The target is a pentatricopeptide repeat-containing protein from Mesangiospermae.

Target sequence: MQAIQALKRTKLDTNKLNHILTTTLPRLLKSDLLASLSELLRQNQCHLALKLFAATKSEAWYKPDIGLYADMVLALARNNMVGEIDGLVLELSGEGWVCDRGVSRLVKALVVAERGESLVRVYEMMRESGVVVDEYLVKVLSRGLRRLGEESVADEVEREFGDCLNV

Starting minibinder sequence: SEEDRRTIARLIRRLNRRARRRTNKILQDAERRIERLIARGGATVEELAEVYEVALAIAEAVPAANREDVRILRRVAEQ

The two are predicted to dock like this:
């Protein structure tokens, strides 16, 4: 009896069915595509991974995933595809950057990839977006910028976020 | 390239198998629910049909999502 009542409530509520389809369906699409993309990256098939990523980005349901950009940057760097790294960074905007986890991963990936100009662009987006920056990220960012020849930007990072360094 | 097409074909086969397994599981779970309701007694034929109809609607979402992923992968293979 109770199971029948629960199923009736689930099936008969048009709003619940629509919620399942609008919430569950996009997640299934993104999950399976991310698994395919991750597999291509693990196989070092970076050109095919770039093609799949581009196709995914053209979909109406796609939301930018900064952590995925970091994964792409690391794979591209391992294969010396530096122009493609810079191309991916040019696609980004700081819009919606409120969580620093994905941004932190991207900063580290760009330091590893030795892409100074792209790292400066990401820093500028971080500053404009107001993302919260911890002491570790400030050190990685300023040290990376300085090593890559962006000394004036590194000085700015230390001024903007210096309070984190002295905690 | 032919190697890229083989790679994409492998990914498509993996997705198709996964979608079929998910769909089968949803329908099997619905069949088990129907069996339990019959064993307890008191369920009408209409109530049992409703359980199956809800499961079919949810199970259809999985193949729909899979067809979109396959479409995307085929587009990549054609580039």

All structures and binding effects described here are predicted by computation, not measured in a laboratory.

Compare the starting design, our baseline, with one changing alanine 61 to methionine: which binds more tightly?

Prediction: Neither; they look equivalent. With either side chain in its second helix, the binder has no reliable placement on the target. The baseline stays.

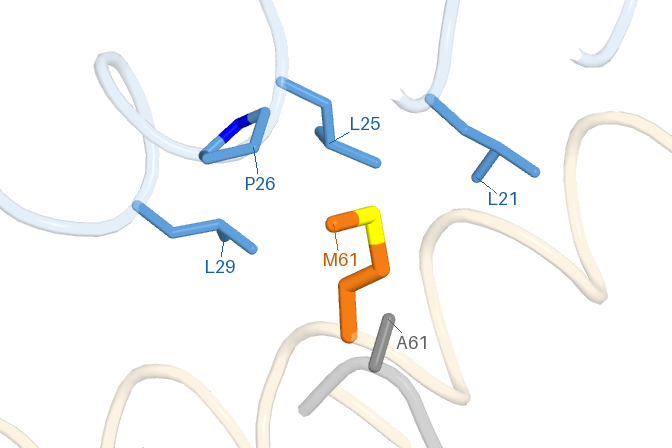
Alanine 61 to methionine with target Leu21, Leu25, Pro26 and Leu29; the old side chain is gray, the new one orange and target residues blue. In every panel, a dashed line is a polar contact in that particular model; the discussion ignores those that don't recur across predictions.

What verdict would you give glutamate 53 to aspartate?

Prediction: Unfavourable; binding goes down. This second-helix replacement keeps the charge but shortens the side chain. Neither design docks convincingly, so contacts cannot explain the loss.

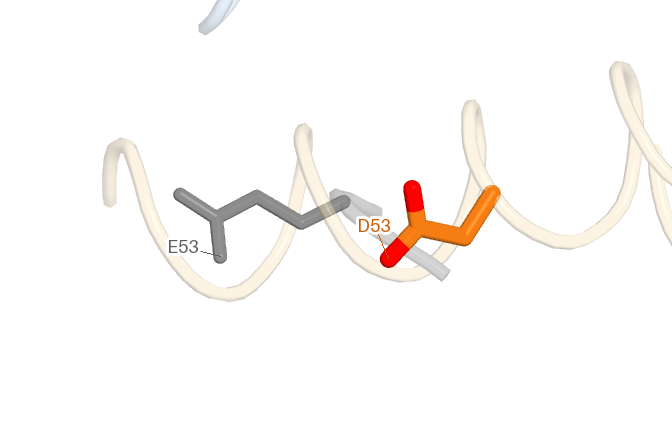
Glutamate 53 to aspartate, with the old binder laid onto the new pose and no target residue close enough to draw.

Would ordering alanine 64 to phenylalanine give you a better binder?

Prediction: No, a worse one. The second helix gains a bulky aromatic ring, but the binding position remains uncertain, leaving the cause unknown.

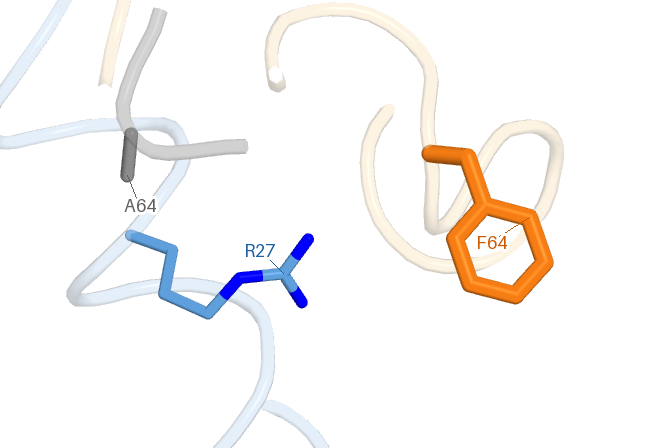
Alanine 64 to phenylalanine with target Arg27, the old binder laid onto the new pose.

Which binds more tightly, the baseline or the design changing arginine 22 to tyrosine?

Prediction: They are about level. Trading a positive charge for a ring in the first helix leaves the binder unsettled, and the replacement is dropped.

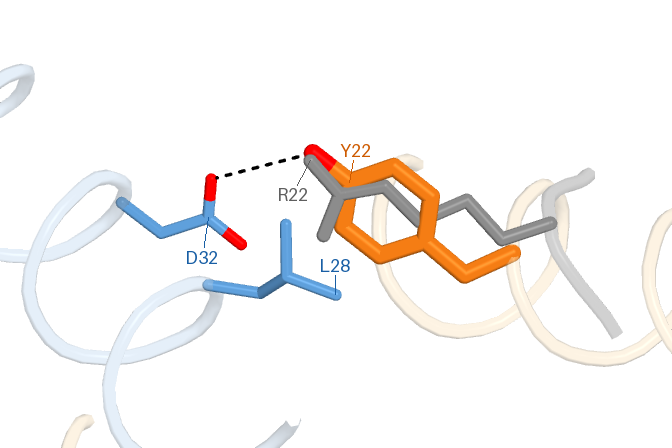
Arginine 22 to tyrosine with target Leu28 and Asp32.

How would you judge arginine 18 to methionine?

Prediction: Unfavourable; binding weakens. Methionine keeps a long side chain in the first helix but cannot form salt bridges. Without a dependable pose, we cannot tell whether that matters.

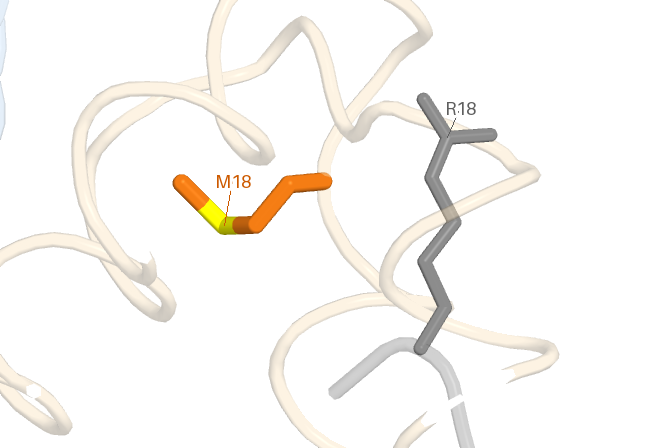
Arginine 18 to methionine, with the old binder laid onto the new pose and no target residue within drawing range.

Would arginine 75 to histidine improve on the binder you have?

Prediction: No, it gives a worse binder. Histidine, near the end of the second helix, is shorter and mostly uncharged. Again, there are no trustworthy contacts to compare.

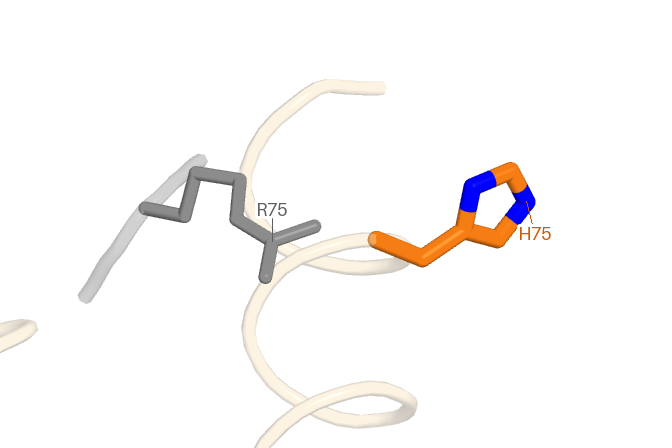
Arginine 75 to histidine, with the old binder laid onto the new pose and no target residue near enough to show.

Set threonine 7 to histidine against the baseline: which holds the target more tightly?

Prediction: The baseline does. A larger polar side chain early in the first helix leaves the docking unresolved and the loss unexplained. The starting design remains the baseline.

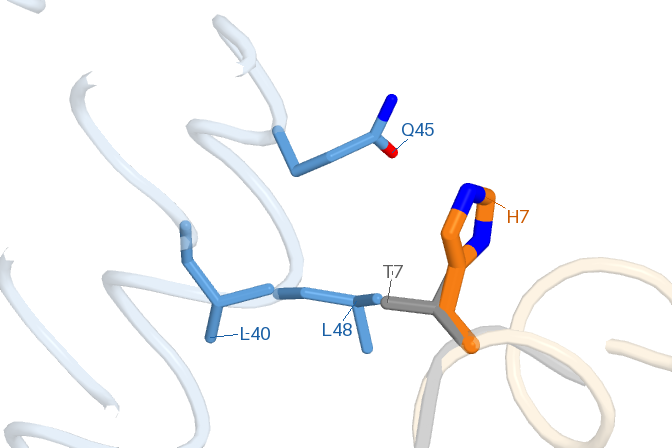
Threonine 7 to histidine with target Leu40, Gln45 and Leu48.

What is your verdict on valine 54 to aspartate?

Prediction: Strongly favourable; binding rises sharply. The binder now takes a defined position, with Asp54 in its second helix resting against target Leu12. That contact alone hardly explains why an acid should outdo valine. The neighbouring target sequence includes Lys11 and Lys16, so negative charge may help orient the binder. This design becomes the baseline.

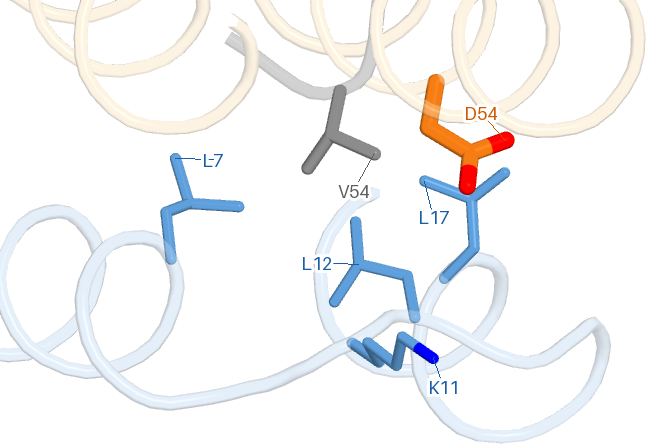
Valine 54 to aspartate with target Leu7, Lys11, Leu12 and Leu17.

Would ordering glutamate 68 to arginine get you a better binder?

Prediction: No, a far worse one. In the second helix, Glu68 only grazes target Lys30, whereas Arg68 lies against target Leu29 and Trp61. Binder Leu11 and Ile72 gain contacts with target Glu39 and Trp61, respectively. However, binder Ile8 leaves target Leu48, and binder Asp69 loses its salt bridge to Lys30. Reversing the charge beside that lysine may cost more than the new packing repays.

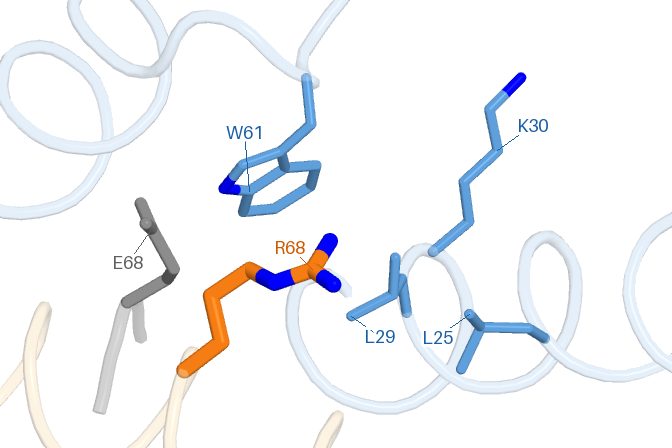
Glutamate 68 to arginine with target Leu25, Leu29, Lys30 and Trp61.

Compare proline 63 to glutamate with the baseline: which binds more tightly?

Prediction: The baseline, by a wide margin. Neither residue touches the target consistently, yet the binder moves. Its Leu15, Ile58 and Val62 lose target Asp32, Ile20 and Leu25, respectively, despite new contacts with target Glu39 and Ile4. Proline constrains the backbone, and here it may shape the second helix to fit the target.

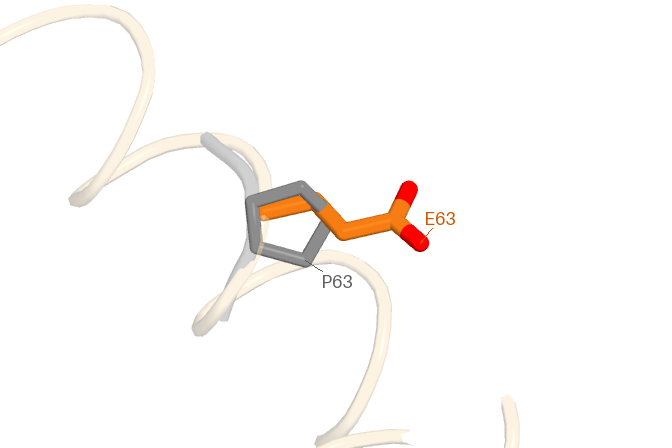
Proline 63 to glutamate, with the old binder laid onto the new pose and no target residue close enough to draw.

How would you rate aspartate 29 to leucine?

Prediction: Very unfavourable; binding falls steeply. Asp29, in the first helix, has no stable target contact, yet leucine leaves the binder without a reliable pose. Contacts do not explain this; the acid may support the binder's fold or charge balance.

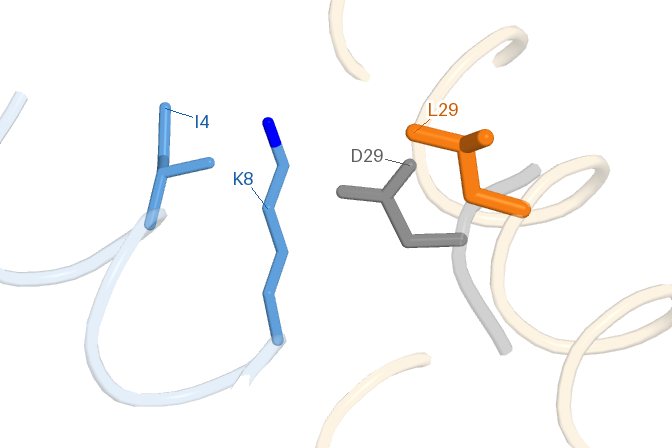
Aspartate 29 to leucine, laid onto the baseline pose, with target Ile4 and Lys8.

Would isoleucine 26 to phenylalanine give you a better binder?

Prediction: No, a much worse one. Ile26, also in the first helix, makes no lasting target contact, but the defined pose disappears with phenylalanine. The larger ring may disturb packing within the binder.

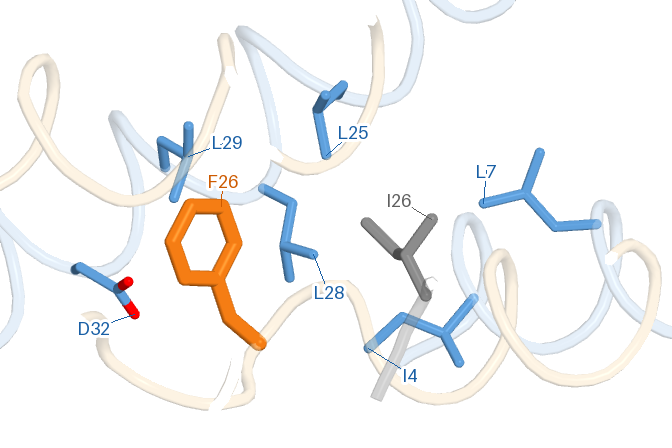
Isoleucine 26 to phenylalanine, laid onto the baseline pose, with target Ile4, Leu7, Leu25, Leu28, Leu29 and Asp32.

Which binds more tightly, the design changing alanine 65 to aspartate or the baseline?

Prediction: The baseline, by far. Both second-helix residues sit against target Leu29, and aspartate adds a salt bridge to target Lys30. Meanwhile, binder Ile58 takes over from Val62 in contacting target Leu25. The cost of holding a charge against leucine probably outweighs the new bridge, and aspartate also suits helices less well than alanine.

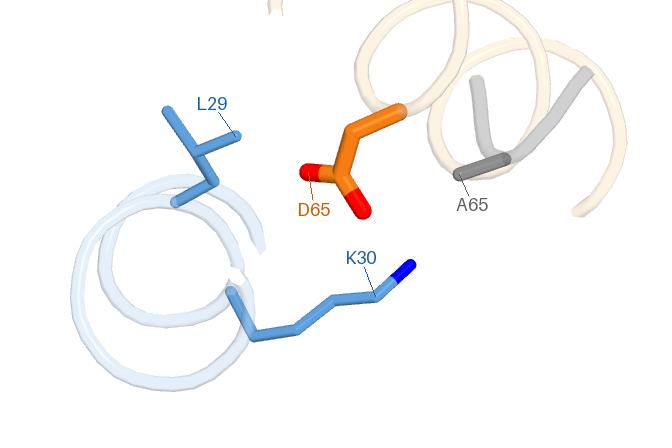
Alanine 65 to aspartate with target Leu29 and Lys30.

What verdict would you give isoleucine 26 to threonine?

Prediction: Strongly unfavourable; binding drops sharply. Threonine is branched like isoleucine but smaller and polar, and the pose again becomes uncertain. Since phenylalanine does the same, this position seems to need both the size and the hydrophobicity of isoleucine, perhaps to support the fold.

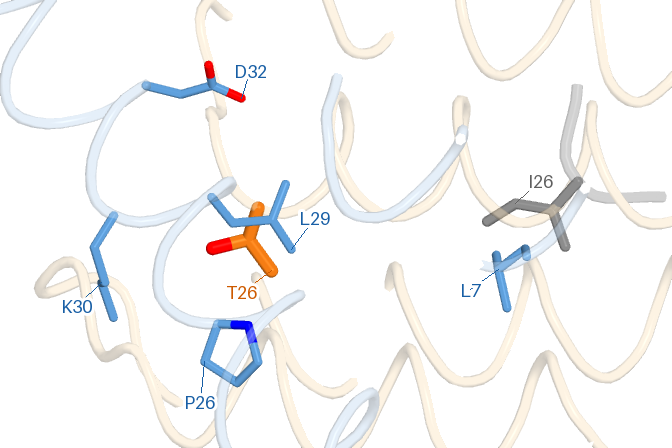
Isoleucine 26 to threonine, laid onto the baseline pose, with target Leu7, Pro26, Leu29, Lys30 and Asp32.

Would ordering alanine 61 to arginine improve your binder?

Prediction: No, it becomes far worse. Ala61 lightly touches target Leu21 and Leu25; with arginine the binder shifts, and the residue merely brushes Leu25 and Leu29. A long, charged side chain probably fits poorly among these leucines. Methionine's neutral result, on a design with no settled pose, says little about how much room there is.

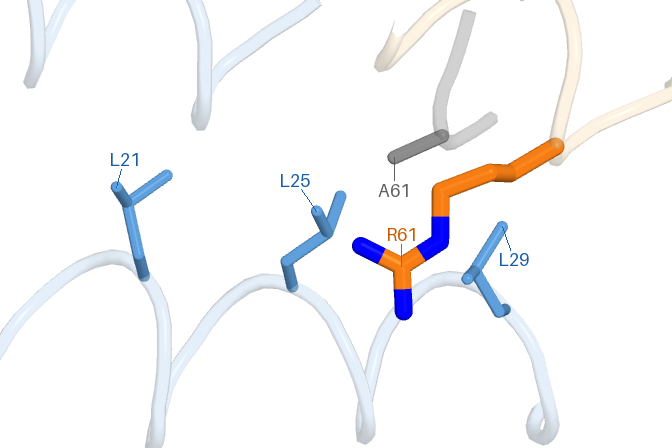
Alanine 61 to arginine with target Leu21, Leu25 and Leu29.

Compare isoleucine 58 to glutamate with the baseline: which grips the target more tightly?

Prediction: The baseline, by a large margin. From the second helix, Ile58 nestles against target Leu17, Ile20 and Leu21. With glutamate, no convincing pose remains, probably because this hydrophobic patch cannot compensate for burying a charge.

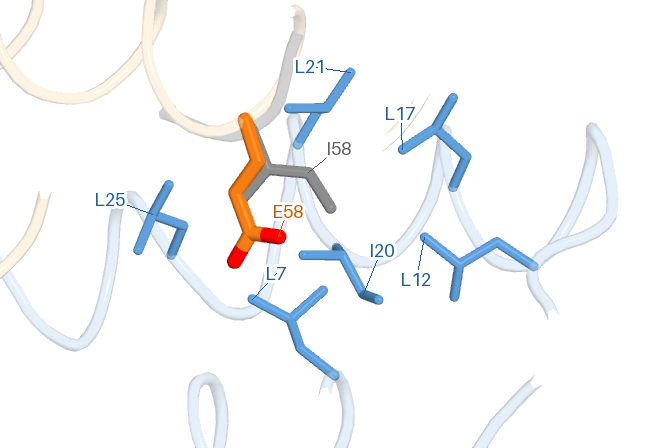
Isoleucine 58 to glutamate, laid onto the baseline pose, with target Leu7, Leu12, Leu17, Ile20, Leu21 and Leu25.

How would you judge aspartate 69 to alanine?

Prediction: Favourable; binding goes up. Asp69, in the second helix, forms a salt bridge with target Lys30 and presses against Leu33. Ala69 only skims target Leu29, Asp32 and Leu33, and the binder repositions. Its Thr7 gains target Gln45, and its Leu11 and Arg14 reach target Glu39. In exchange, binder Arg22 loses its salt bridge to Asp32, Val62 leaves Leu25, and Leu73 leaves Leu33.

Removing an acid from beside target Leu33 and Asp32 may let the binder seat more comfortably. This design, which keeps Asp54, becomes the baseline.

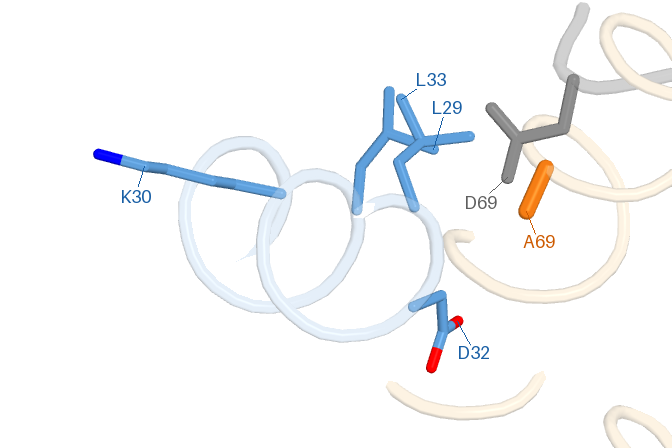
Aspartate 69 to alanine with target Leu29, Lys30, Asp32 and Leu33.

Would alanine 64 to arginine give you a better binder than you have now?

Prediction: No, an equivalent one. Ala64 grazes target Leu25, while Arg64 lies against target Leu21. Its flexible chain may pack there with the charged tip exposed, an option phenylalanine lacks, though that replacement was made on a different baseline. Alanine stays.

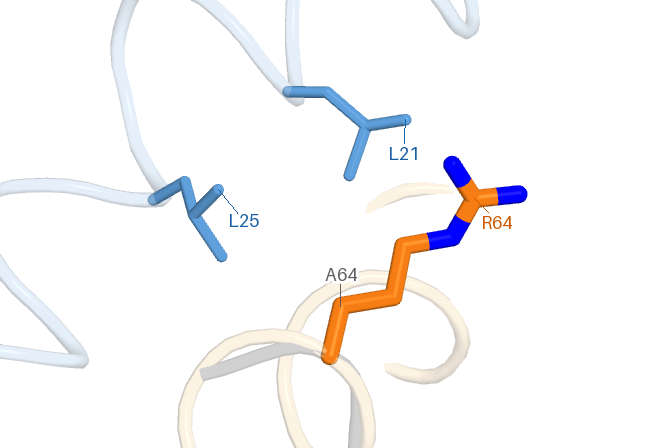
Alanine 64 to arginine with target Leu21 and Leu25.

The best design overall carries valine 54 to aspartate and aspartate 69 to alanine. It has a confidently modelled interface and is predicted to bind far better than the starting design.

Final sequence: SEEDRRTIARLIRRLNRRARRRTNKILQDAERRIERLIARGGATVEELAEVYEDALAIAEAVPAANREAVRILRRVAEQ

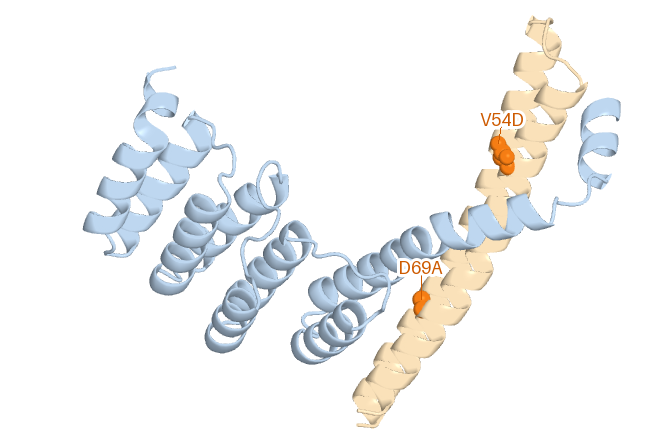
The final complex, with the target pale blue, the binder pale orange and the side chains that differ from the start as orange spheres.

For this target, the predictions favour hydrophobic packing along both binder helices, supported by complementary charges. In the final model's first helix, Asp4, Thr7 and Ile8 meet target Leu48, Leu11 lies against Ser36, Glu39 and Leu40, and Ile34 covers Ile4 and Leu7. In the second, Tyr52 meets target Leu7, Leu56 meets Leu12, Ala57 meets Ile20, and Ala65 fits against Leu28 and Leu29. Farther along, binder Ile72 rests on target Leu33, and Leu73 and Val76 on Leu52. Most of these roles are read from the model without being tested by replacement.

Binder acids at 53 and 54 pair with target Lys16, offering a plausible reason for aspartate's benefit at 54, while binder Glu31 pairs with Lys8. Binder Arg14 and Arg18 form salt bridges with target Glu39 and Asp32, respectively.

The predictions also favour isoleucine at binder position 58, small uncharged side chains at 61, 65 and 69, and glutamate over arginine at 68. They favour keeping Ile26, Asp29 and Pro63, which matter even without persistent target contacts. They argue against placing charges where they would be buried on the target's leucine-rich surface, and against pursuing a salt bridge to target Lys30 for its own sake: predicted binding falls when position 65 gains one and rises when alanine at 69 gives one up.